User: The target is Immunity protein 74 from Actinoplanes, or possibly one domain of it. What site does the binder face?

Target sequence: MAVHEIQSQSARTDTGVILRSVDRENMRAEYQGRRILLGVERGVGTDVVYLPKTPAWEDGEPISAEDLAVVKDGVVEILRHWGSATEFYTLSV

Starting minibinder, 90 residues: SYSDVDYHDRRYFPIVVIVPDPDGRYIPEPLLEKARRFLEENGLAGKLTVRVRRKQDLWVAKLYPLPGGEPESEEEAESIKERLLEVLEQ

Co-folded model of the target and the binder:
């Protein structure tokens, strides 16, 4: 999977996933014009990316299982491009 | 930079350990004390410092490198992570 830097703190995959760093604890993923804010713990070798128990786009629409899989794969590839493995952690809410 | 994220500065990346606590059994001071004791017992107290915080039903412990204390490899970092997790879950 190819990853393309957009600018120093954002990148895009061939599948159309965009990931942007927002601040020290948050990233925003975008897919097909919809966005989700993801909490992150940035670590040596591995970042932990938090997922809500019931993921939804910022506009409130639930994220389909198919779209979530695409977004997660894109996050993994972009973080690997930035030098980290990814561990997803599903929050209780 | 106009961005407030520092993804490209890897000098200070911590080792991240997550301890689930859904029943609210832990408080921060015993966890922090266990982590500091772990560092001393493993010769890491001059290399790493620890902070612990609550996130929902988790405790997040982060081991930050002191100057020159960065793990020598990802394998070493993962080993430290796994061993600390075992200690904190006791």
């Amino acid at each position: 999977m190819a990853v393309h830097e957009i600018q120093s703190q954002s990148a895009r995959t061939d599948t159309g996933v965009i990931l942007r760093s927002v601040d020290r604890e948050n990233m925003r993923a975008e897919y097909q014009g919809r966005r989700i804010l993801l909490g992150v713990e940035r670590g040596v070798g591995t970042d932990v990316v938090y997922l809500p128990k019931t993921p939804a786009w910022e506009d409130g629409e639930p994220i389909s299982a198919e779209d979530l899989a695409v977004v997660k794969d894109g996050v993994v590839e972009i973080l690997r491009h930035w030098g980290s493995a990814t561990e997803f952690y599903t929050l209780s809410v | 930079s106009y961005s407030d994220v520092d993804y490209h500065d890897r000098r200070y990346f911590p080792i991240v350990v997550i301890v689930p606590d859904p029943d609210g059994r832990y408080i921060p001071e015993p966890l922090l004390e266990k982590a500091r004791r772990f560092l001393e017992e493993n010769g890491l107290a001059g290399k790493l410092t620890v902070r612990v915080r609550r996130k929902q039903d988790l405790w997040v412990a982060k081991l930050y490198p002191l100057p020159g204390g960065e793990p020598e490899s990802e394998e070493e970092a993962e080993s430290i992570k796994e061993r600390l997790l075992e200690v904190l879950e006791q």

Advisor: The site centers on target strands carrying hydrophobic V48, Y50 and Y89 and acidic E41, D47 and E87. Beside them lie the G43–V44–G45 loop and the chain's tail. All structures and binding outcomes here are predictions from modeled interfaces, not measurements.

User: Each round edits the running best binder, initially the starting design. What do D4E and I18Q do?

Advisor: Predicted binding is much weaker. Binder I18, on the first strand, lies against target V48, Y50 and Y89, whereas Q18 holds no contact and the binder docks differently. E4 also loses D4's faint touch on target Q9 and R24. A polar amide probably suits that hydrophobic patch poorly, though the edits are not separated.

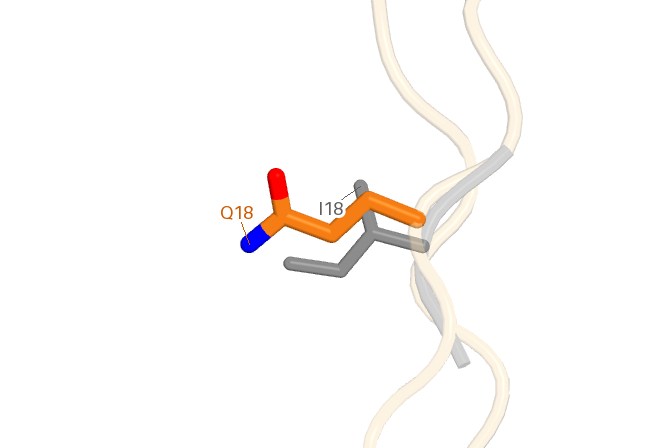
I18Q with the old binder laid onto the new pose and no target residue near enough to draw; close-ups show old side chains gray, new ones orange and target residues blue. The close-ups each come from a single predicted structure, whose polar contacts are dashed; the text goes by what most predictions agree on, which may be fewer bonds.

User: What about Y7F, F13Y, I15M and I18V together?

Advisor: They are expected to hurt badly, leaving no reliable docking. In the running best, Y7 rests against target R42 and W82 and hydrogen-bonds to D47, F13 and I15 meet the target's V44 loop, and I18 covers the hydrophobic patch. Phenylalanine lacks Y7's hydroxyl and valine shortens position 18, but no single edit can be blamed.

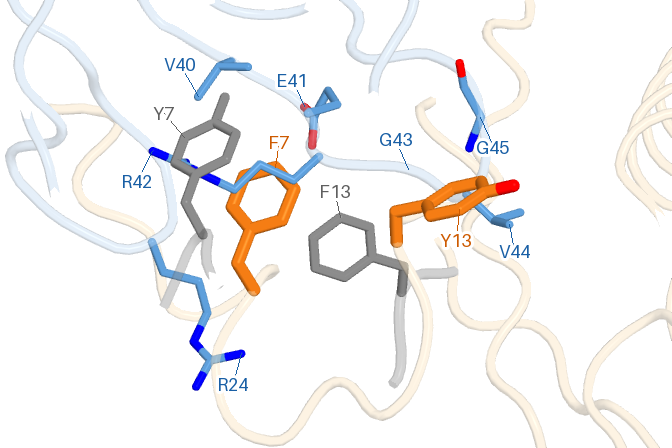
Y7F and F13Y on the earlier pose, near target R24 and V40 through G45.

User: And V5A, in the first helix?

Advisor: It is predicted to be neutral and is not kept. Binder V5's backbone hydrogen bond to target Q9 disappears, as does S3's packing against Q9, suggesting that these contacts contribute little.

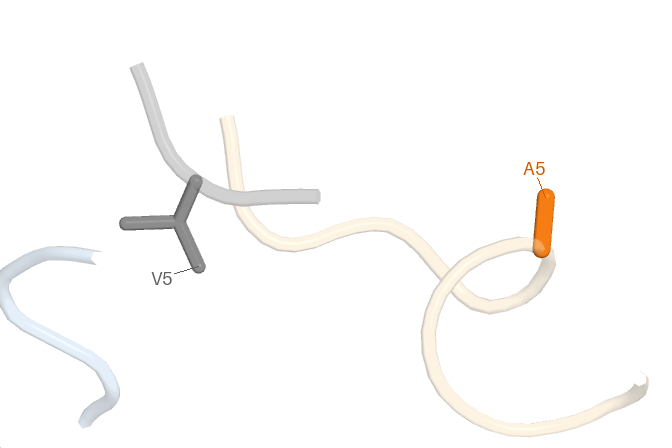
V5A with the old binder on the new pose and no target residue within drawing range.

User: How do S3N and K55F fare?

Advisor: Predicted affinity falls sharply. Binder S3 hydrogen-bonds to target Q9, and K55, on the second strand, lies along target Y50. The variant cannot be placed with confidence. A rigid ring may fit beside Y50 less well than lysine's flexible chain, but S3N could also be responsible.

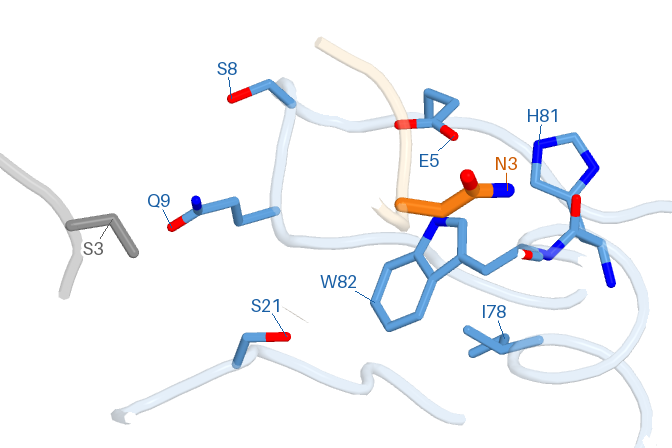
S3N on the earlier pose, near target E5, S8, Q9 and W82.

User: What happens with D6Q and P20K?

Advisor: Predicted affinity rises, and this becomes the running best. Binder P20 only grazes target Y89, while K20 lies against it, plausibly using its long hydrocarbon stretch. Q6 brushes target E5, Q9 and W82, where D6 had no lasting contact. Binder K55 also reaches target L91, and Q56 gains hydrogen bonds to S92, while S3, Y7 and R10 lose some packing. The grip appears to move toward the target's tail, with the credit undivided between the edits.

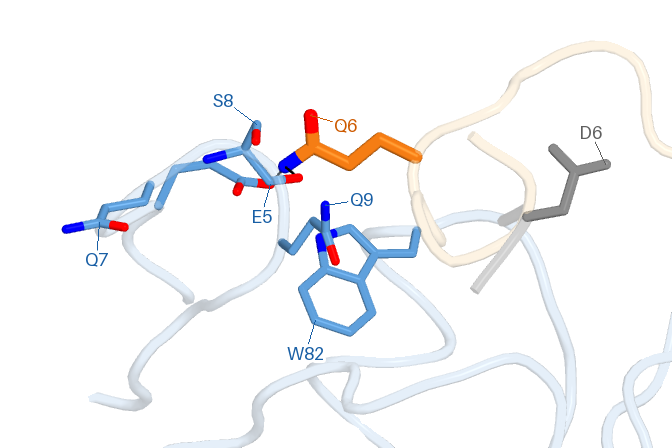
D6Q with the old binder on the new pose, near target E5, Q9 and W82.

User: What does D57P do, in the loop between the second and third strands?

Advisor: It is predicted to be beneficial and is carried forward. Binder D57 contacts target S92, while P57 fits against both L91 and S92. Neighboring Q56 trades its L91 contact and earlier S92 hydrogen bonds for a backbone-to-backbone bond with S92. Proline likely stiffens the loop while offering leucine a nonpolar surface.

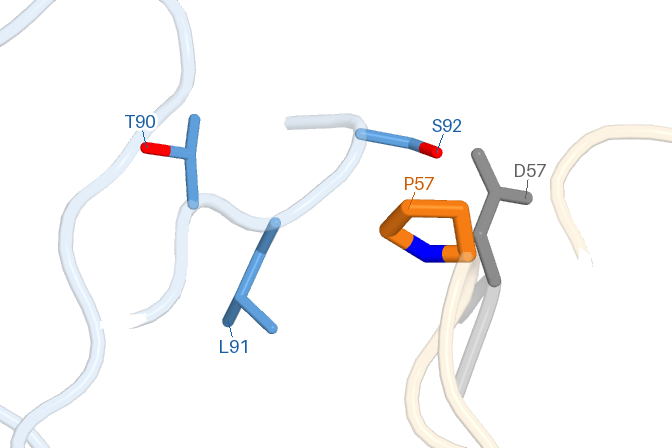
D57P beside target T90, L91 and S92.

User: And H8Q with G46R?

Advisor: Predicted binding is far weaker. Neither binder position, in the first helix or in a loop, holds onto the target before or after, yet the pose shifts. The contacts do not explain this, although replacing a loop glycine might strain the binder's fold.

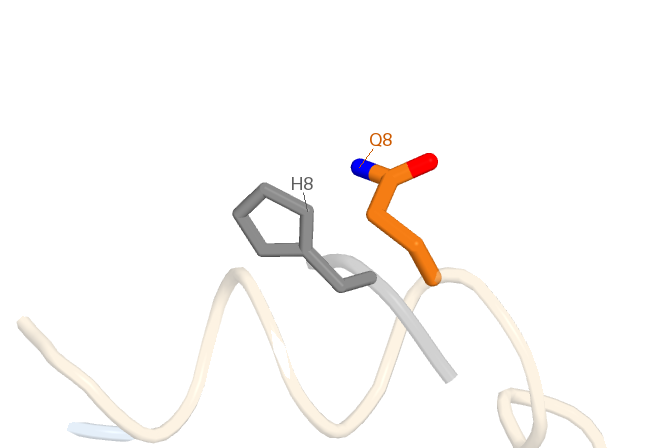
H8Q with the old binder on the new pose and no target residue close enough to show.

User: What about Y7F by itself?

Advisor: It is predicted to be strongly deleterious, and the docking becomes uncertain. By now binder Y7 has no persistent target contact, so a lost interface bond is not an evident cause. The hydroxyl, the only group removed, may help organize the binder itself.

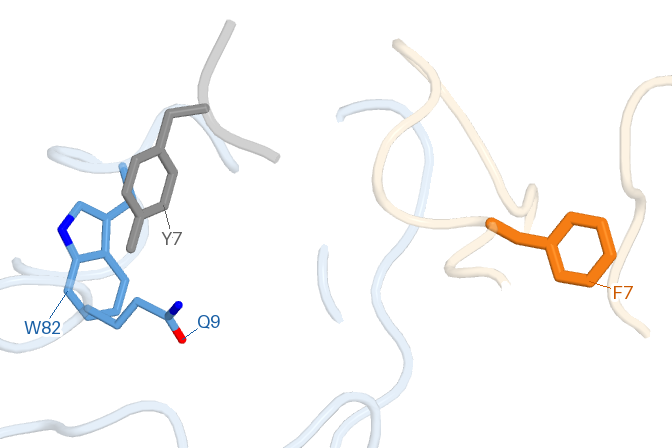
Y7F on the earlier pose, near target Q9 and W82.

User: How does Q6Y turn out?

Advisor: Predicted affinity drops steeply, with no dependable pose. Binder Q6 only skims target W82, too little to account for the loss. A bulky ring may disturb how the first helix sits.

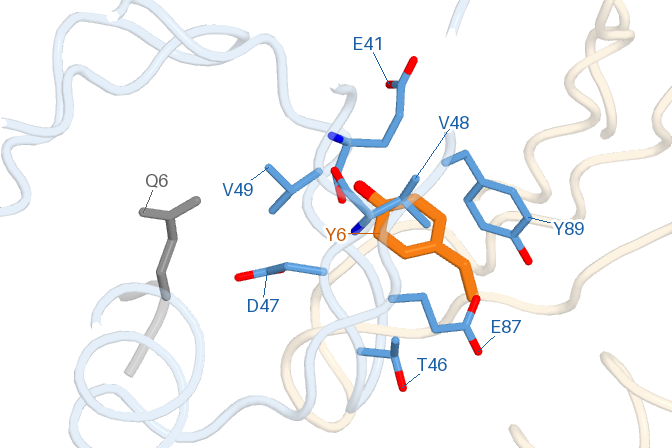
Q6Y on the earlier pose, near target E41, D47, V48 and Y89.

User: What do D9R and F13L do together?

Advisor: The pair is expected to hurt greatly, and no convincing complex emerges. Binder F13 sits against target R42, G43 and V44, while D9 has no regular target partner. Leucine reduces the side chain at that loop, and arginine reverses a charge next to binder R10 and R11. Either could matter.

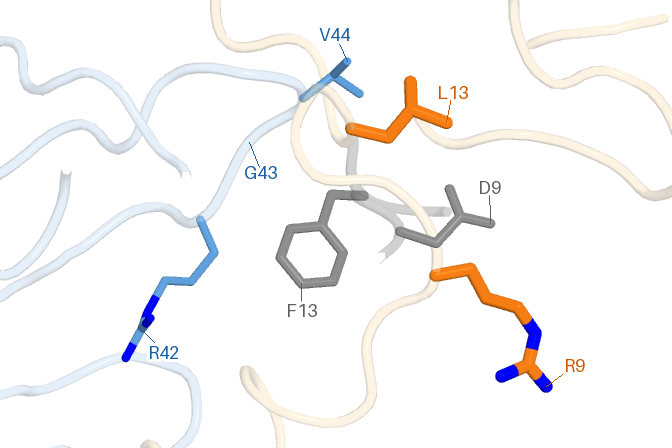
F13L and D9R on the earlier pose, beside target R42, G43 and V44.

User: And R10L with P14F?

Advisor: Predicted binding is much weaker, and the placement is unreliable. Binder R10 forms a salt bridge with target D47 and a hydrogen bond to the G43 backbone, despite the like charge of nearby R42. Leucine's side chain can make neither. Binder P14 bonds backbone to backbone with target V44, and phenylalanine may loosen the loop shape that permits this.

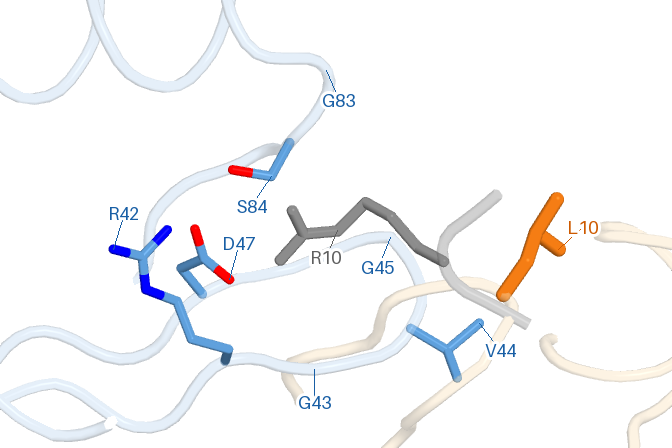
R10L on the earlier pose, near target R42, G43, D47 and G83.

User: What does Y12G do?

Advisor: Predicted affinity falls a long way. Neither residue keeps a target contact, but the pose shifts and binder E74 leaves target G45. Flexible glycine may unsettle the binder loop that presents F13 and P14.

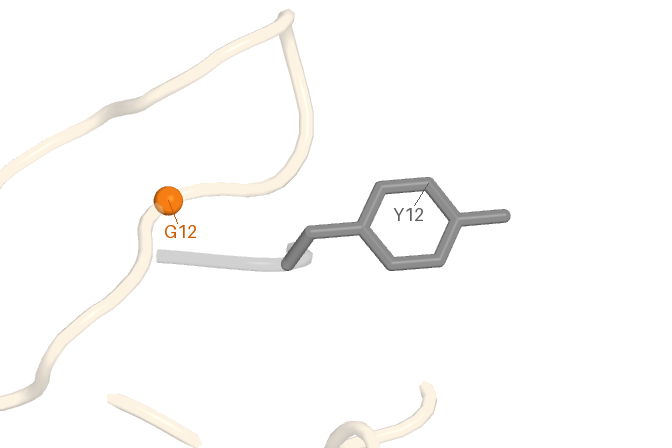
Y12G with the old binder on the new pose and no target residue near enough to appear.

User: How about Y7F with W59L?

Advisor: This is predicted to be highly deleterious, with no trustworthy docking. Neither binder Y7 nor W59, on the third strand, steadily touches the target. Y7F is already predicted to hurt alone, so the round says little about W59L.

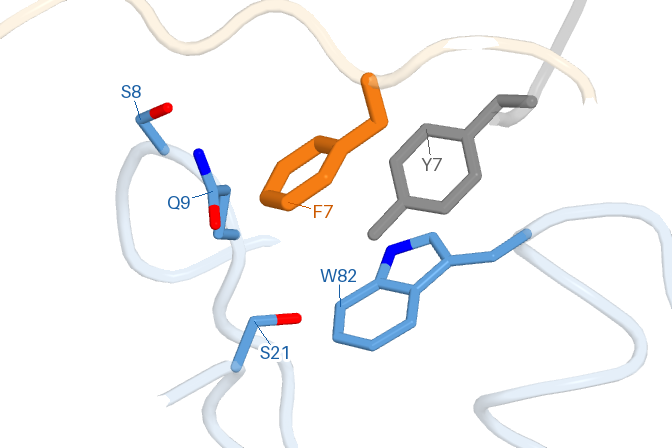
Y7F on the earlier pose, near target S8, Q9, S21 and W82.

User: What comes of I15S and P57F?

Advisor: Predicted binding weakens drastically, and the model settles on no clear pose. Binder I15 lightly touches target V44, and P57 nestles against target L91 and S92. Serine strips hydrophobic bulk from a strand, while phenylalanine removes proline's backbone restraint. Both are plausible causes.

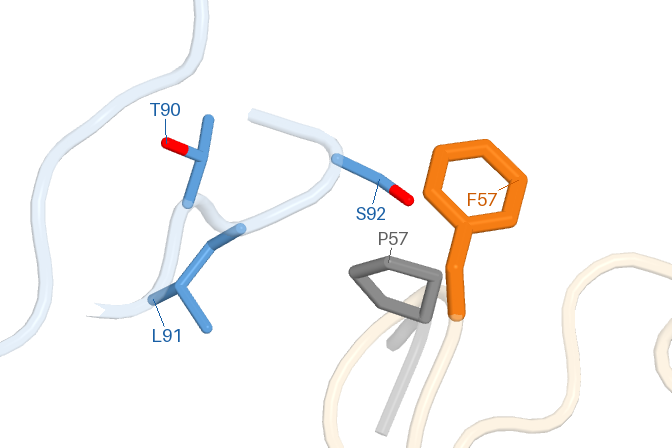
P57F on the earlier pose, beside target T90, L91 and S92.

User: And R10S with R11F?

Advisor: Predicted affinity is far lower. Binder R10's bonds to target D47 and G43 vanish, as does R11's slight touch on V44. Neither replacement engages the target, the pose shifts, and binder E74 loses target G45. Both variants lacking R10 fare badly, which suggests the arginine matters, though each carries a second edit.

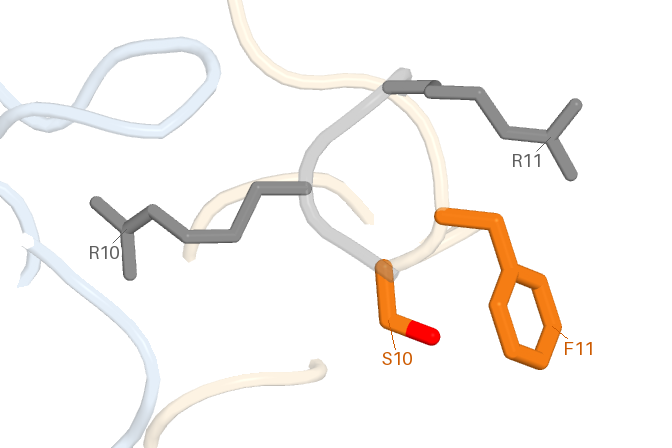
R10S and R11F with the old binder on the new pose and no target residue in drawing range.

User: What about Y2S, I18L, Q56S and A77I?

Advisor: The set is expected to hurt severely. Binder S2 loses Y2's contact with target R24, L18 keeps V48 but lets go of Y89, and S56 merely brushes L91 instead of bonding to S92. I77, in the third helix, meets target V44 as A77 did. Binder K62 gains packing against target E41, but K20 loses Y89, E74 loses G45 and K81 loses its salt bridge to E87. Isoleucine's shape may matter at 18, though the losses are too widespread to assign.

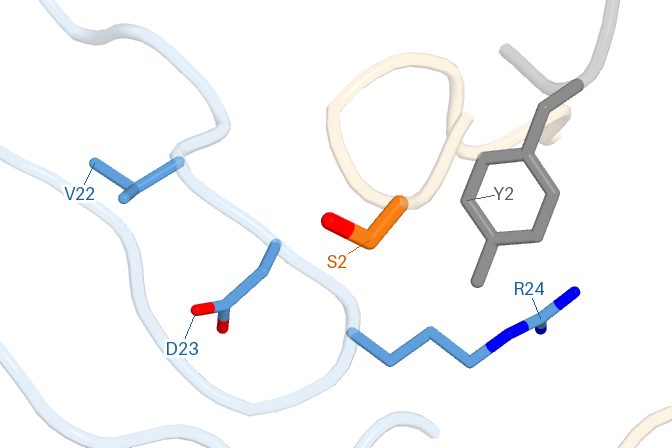
Y2S with the old binder on the new pose, near target V22, D23 and R24.

User: What does D4L do?

Advisor: Predicted affinity falls heavily, and the docking is in doubt. Binder D4 has no stable target contact, so the interface offers no explanation. Aspartate often stabilizes the start of a helix, a role leucine would fill poorly.

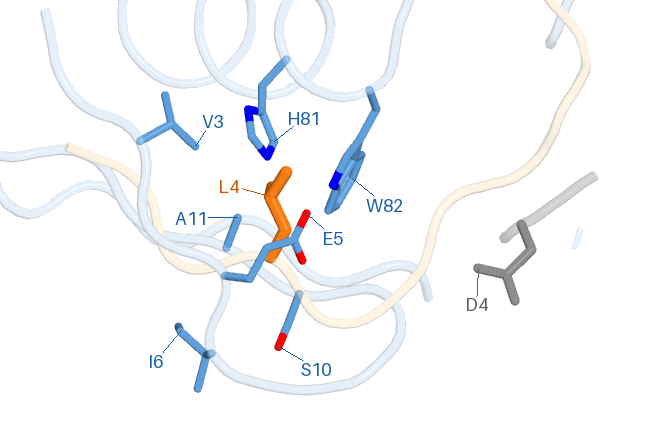
D4L on the earlier pose, near target E5, I6, H81 and W82.

User: How do F13L, Q56E, E72K and E74L fare?

Advisor: Predicted binding is stronger, and all four enter the running best. Binder L13 keeps F13's contacts with target R42, G43 and V44, and E56 keeps the backbone bond to S92. Position 72 stays clear of the target, while L74 only grazes V44 and G45, where E74 rested against G45. Binder Y7 now meets target V44 as A77 leaves it.

Trading an acid for leucine may suit this nonpolar loop, but the contacts do not single out a cause. Leucine is tolerated at 13 here, which casts suspicion on D9R in the earlier pairing.

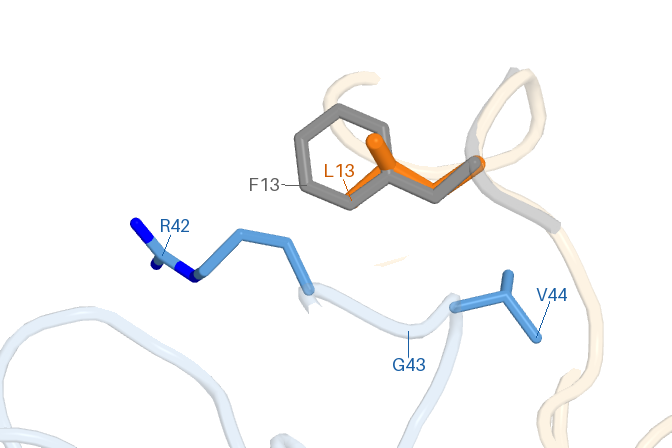
F13L against target R42, G43 and V44.

User: And L66K with L85K?

Advisor: They are predicted to be neutral and are not kept. Binder positions 66, in a loop, and 85, in the third helix, make no sustained target contact as leucine or lysine, which probably explains the tolerance.

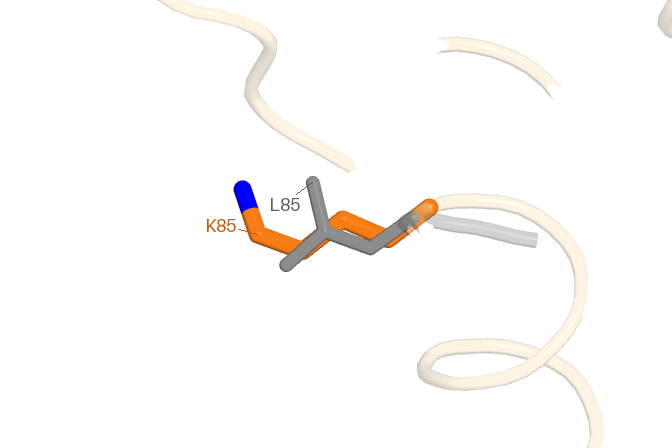
L85K, with no target residue close enough to draw.

User: Which design is best overall?

Advisor: It carries D6Q, P20K, D57P, F13L, Q56E, E72K and E74L. Its predicted binding is far stronger than the starting design's, and its interface is modeled with confidence.

Final sequence: SYSDVQYHDRRYLPIVVIVKDPDGRYIPEPLLEKARRFLEENGLAGKLTVRVRRKEPLWVAKLYPLPGGEPKSLEEAESIKERLLEVLEQ

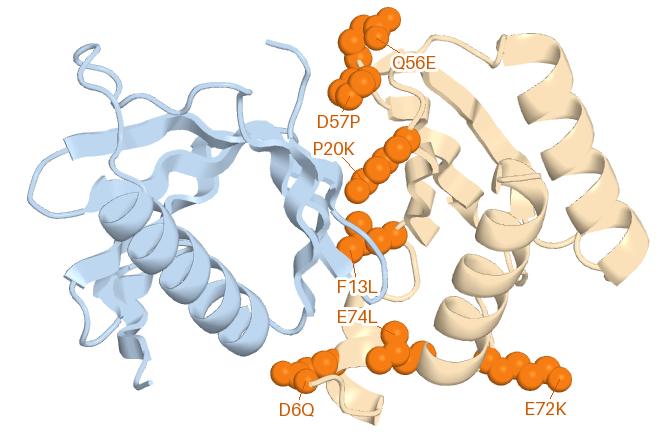
The final complex, with the target pale blue, the binder pale orange and side chains that differ from the start as orange spheres.

User: What does this target want from a binder?

Advisor: The predictions favor nonpolar cover over target V48, Y50 and Y89, supplied by binder V16, I18 and L58 and the long chains of K20 and K55. At the target's tail, they favor proline at 57 against L91 and S92, with the backbone of 56 bonded to S92. The target's V44 loop takes a hydrophobic side chain at 13, the ring of Y7 and a backbone bond from P14. Around these, positive side chains meet the target's acids: R10 with D47, R53 and K62 with E41, and K81 with E87.

The predictions argue against Y7F, Q6Y, D4L and Y12G, each costly alone despite little direct contact at the time. They also discourage replacing R10 or I18, or putting a large ring at 14, 55 or 57, though that evidence comes only from combined edits.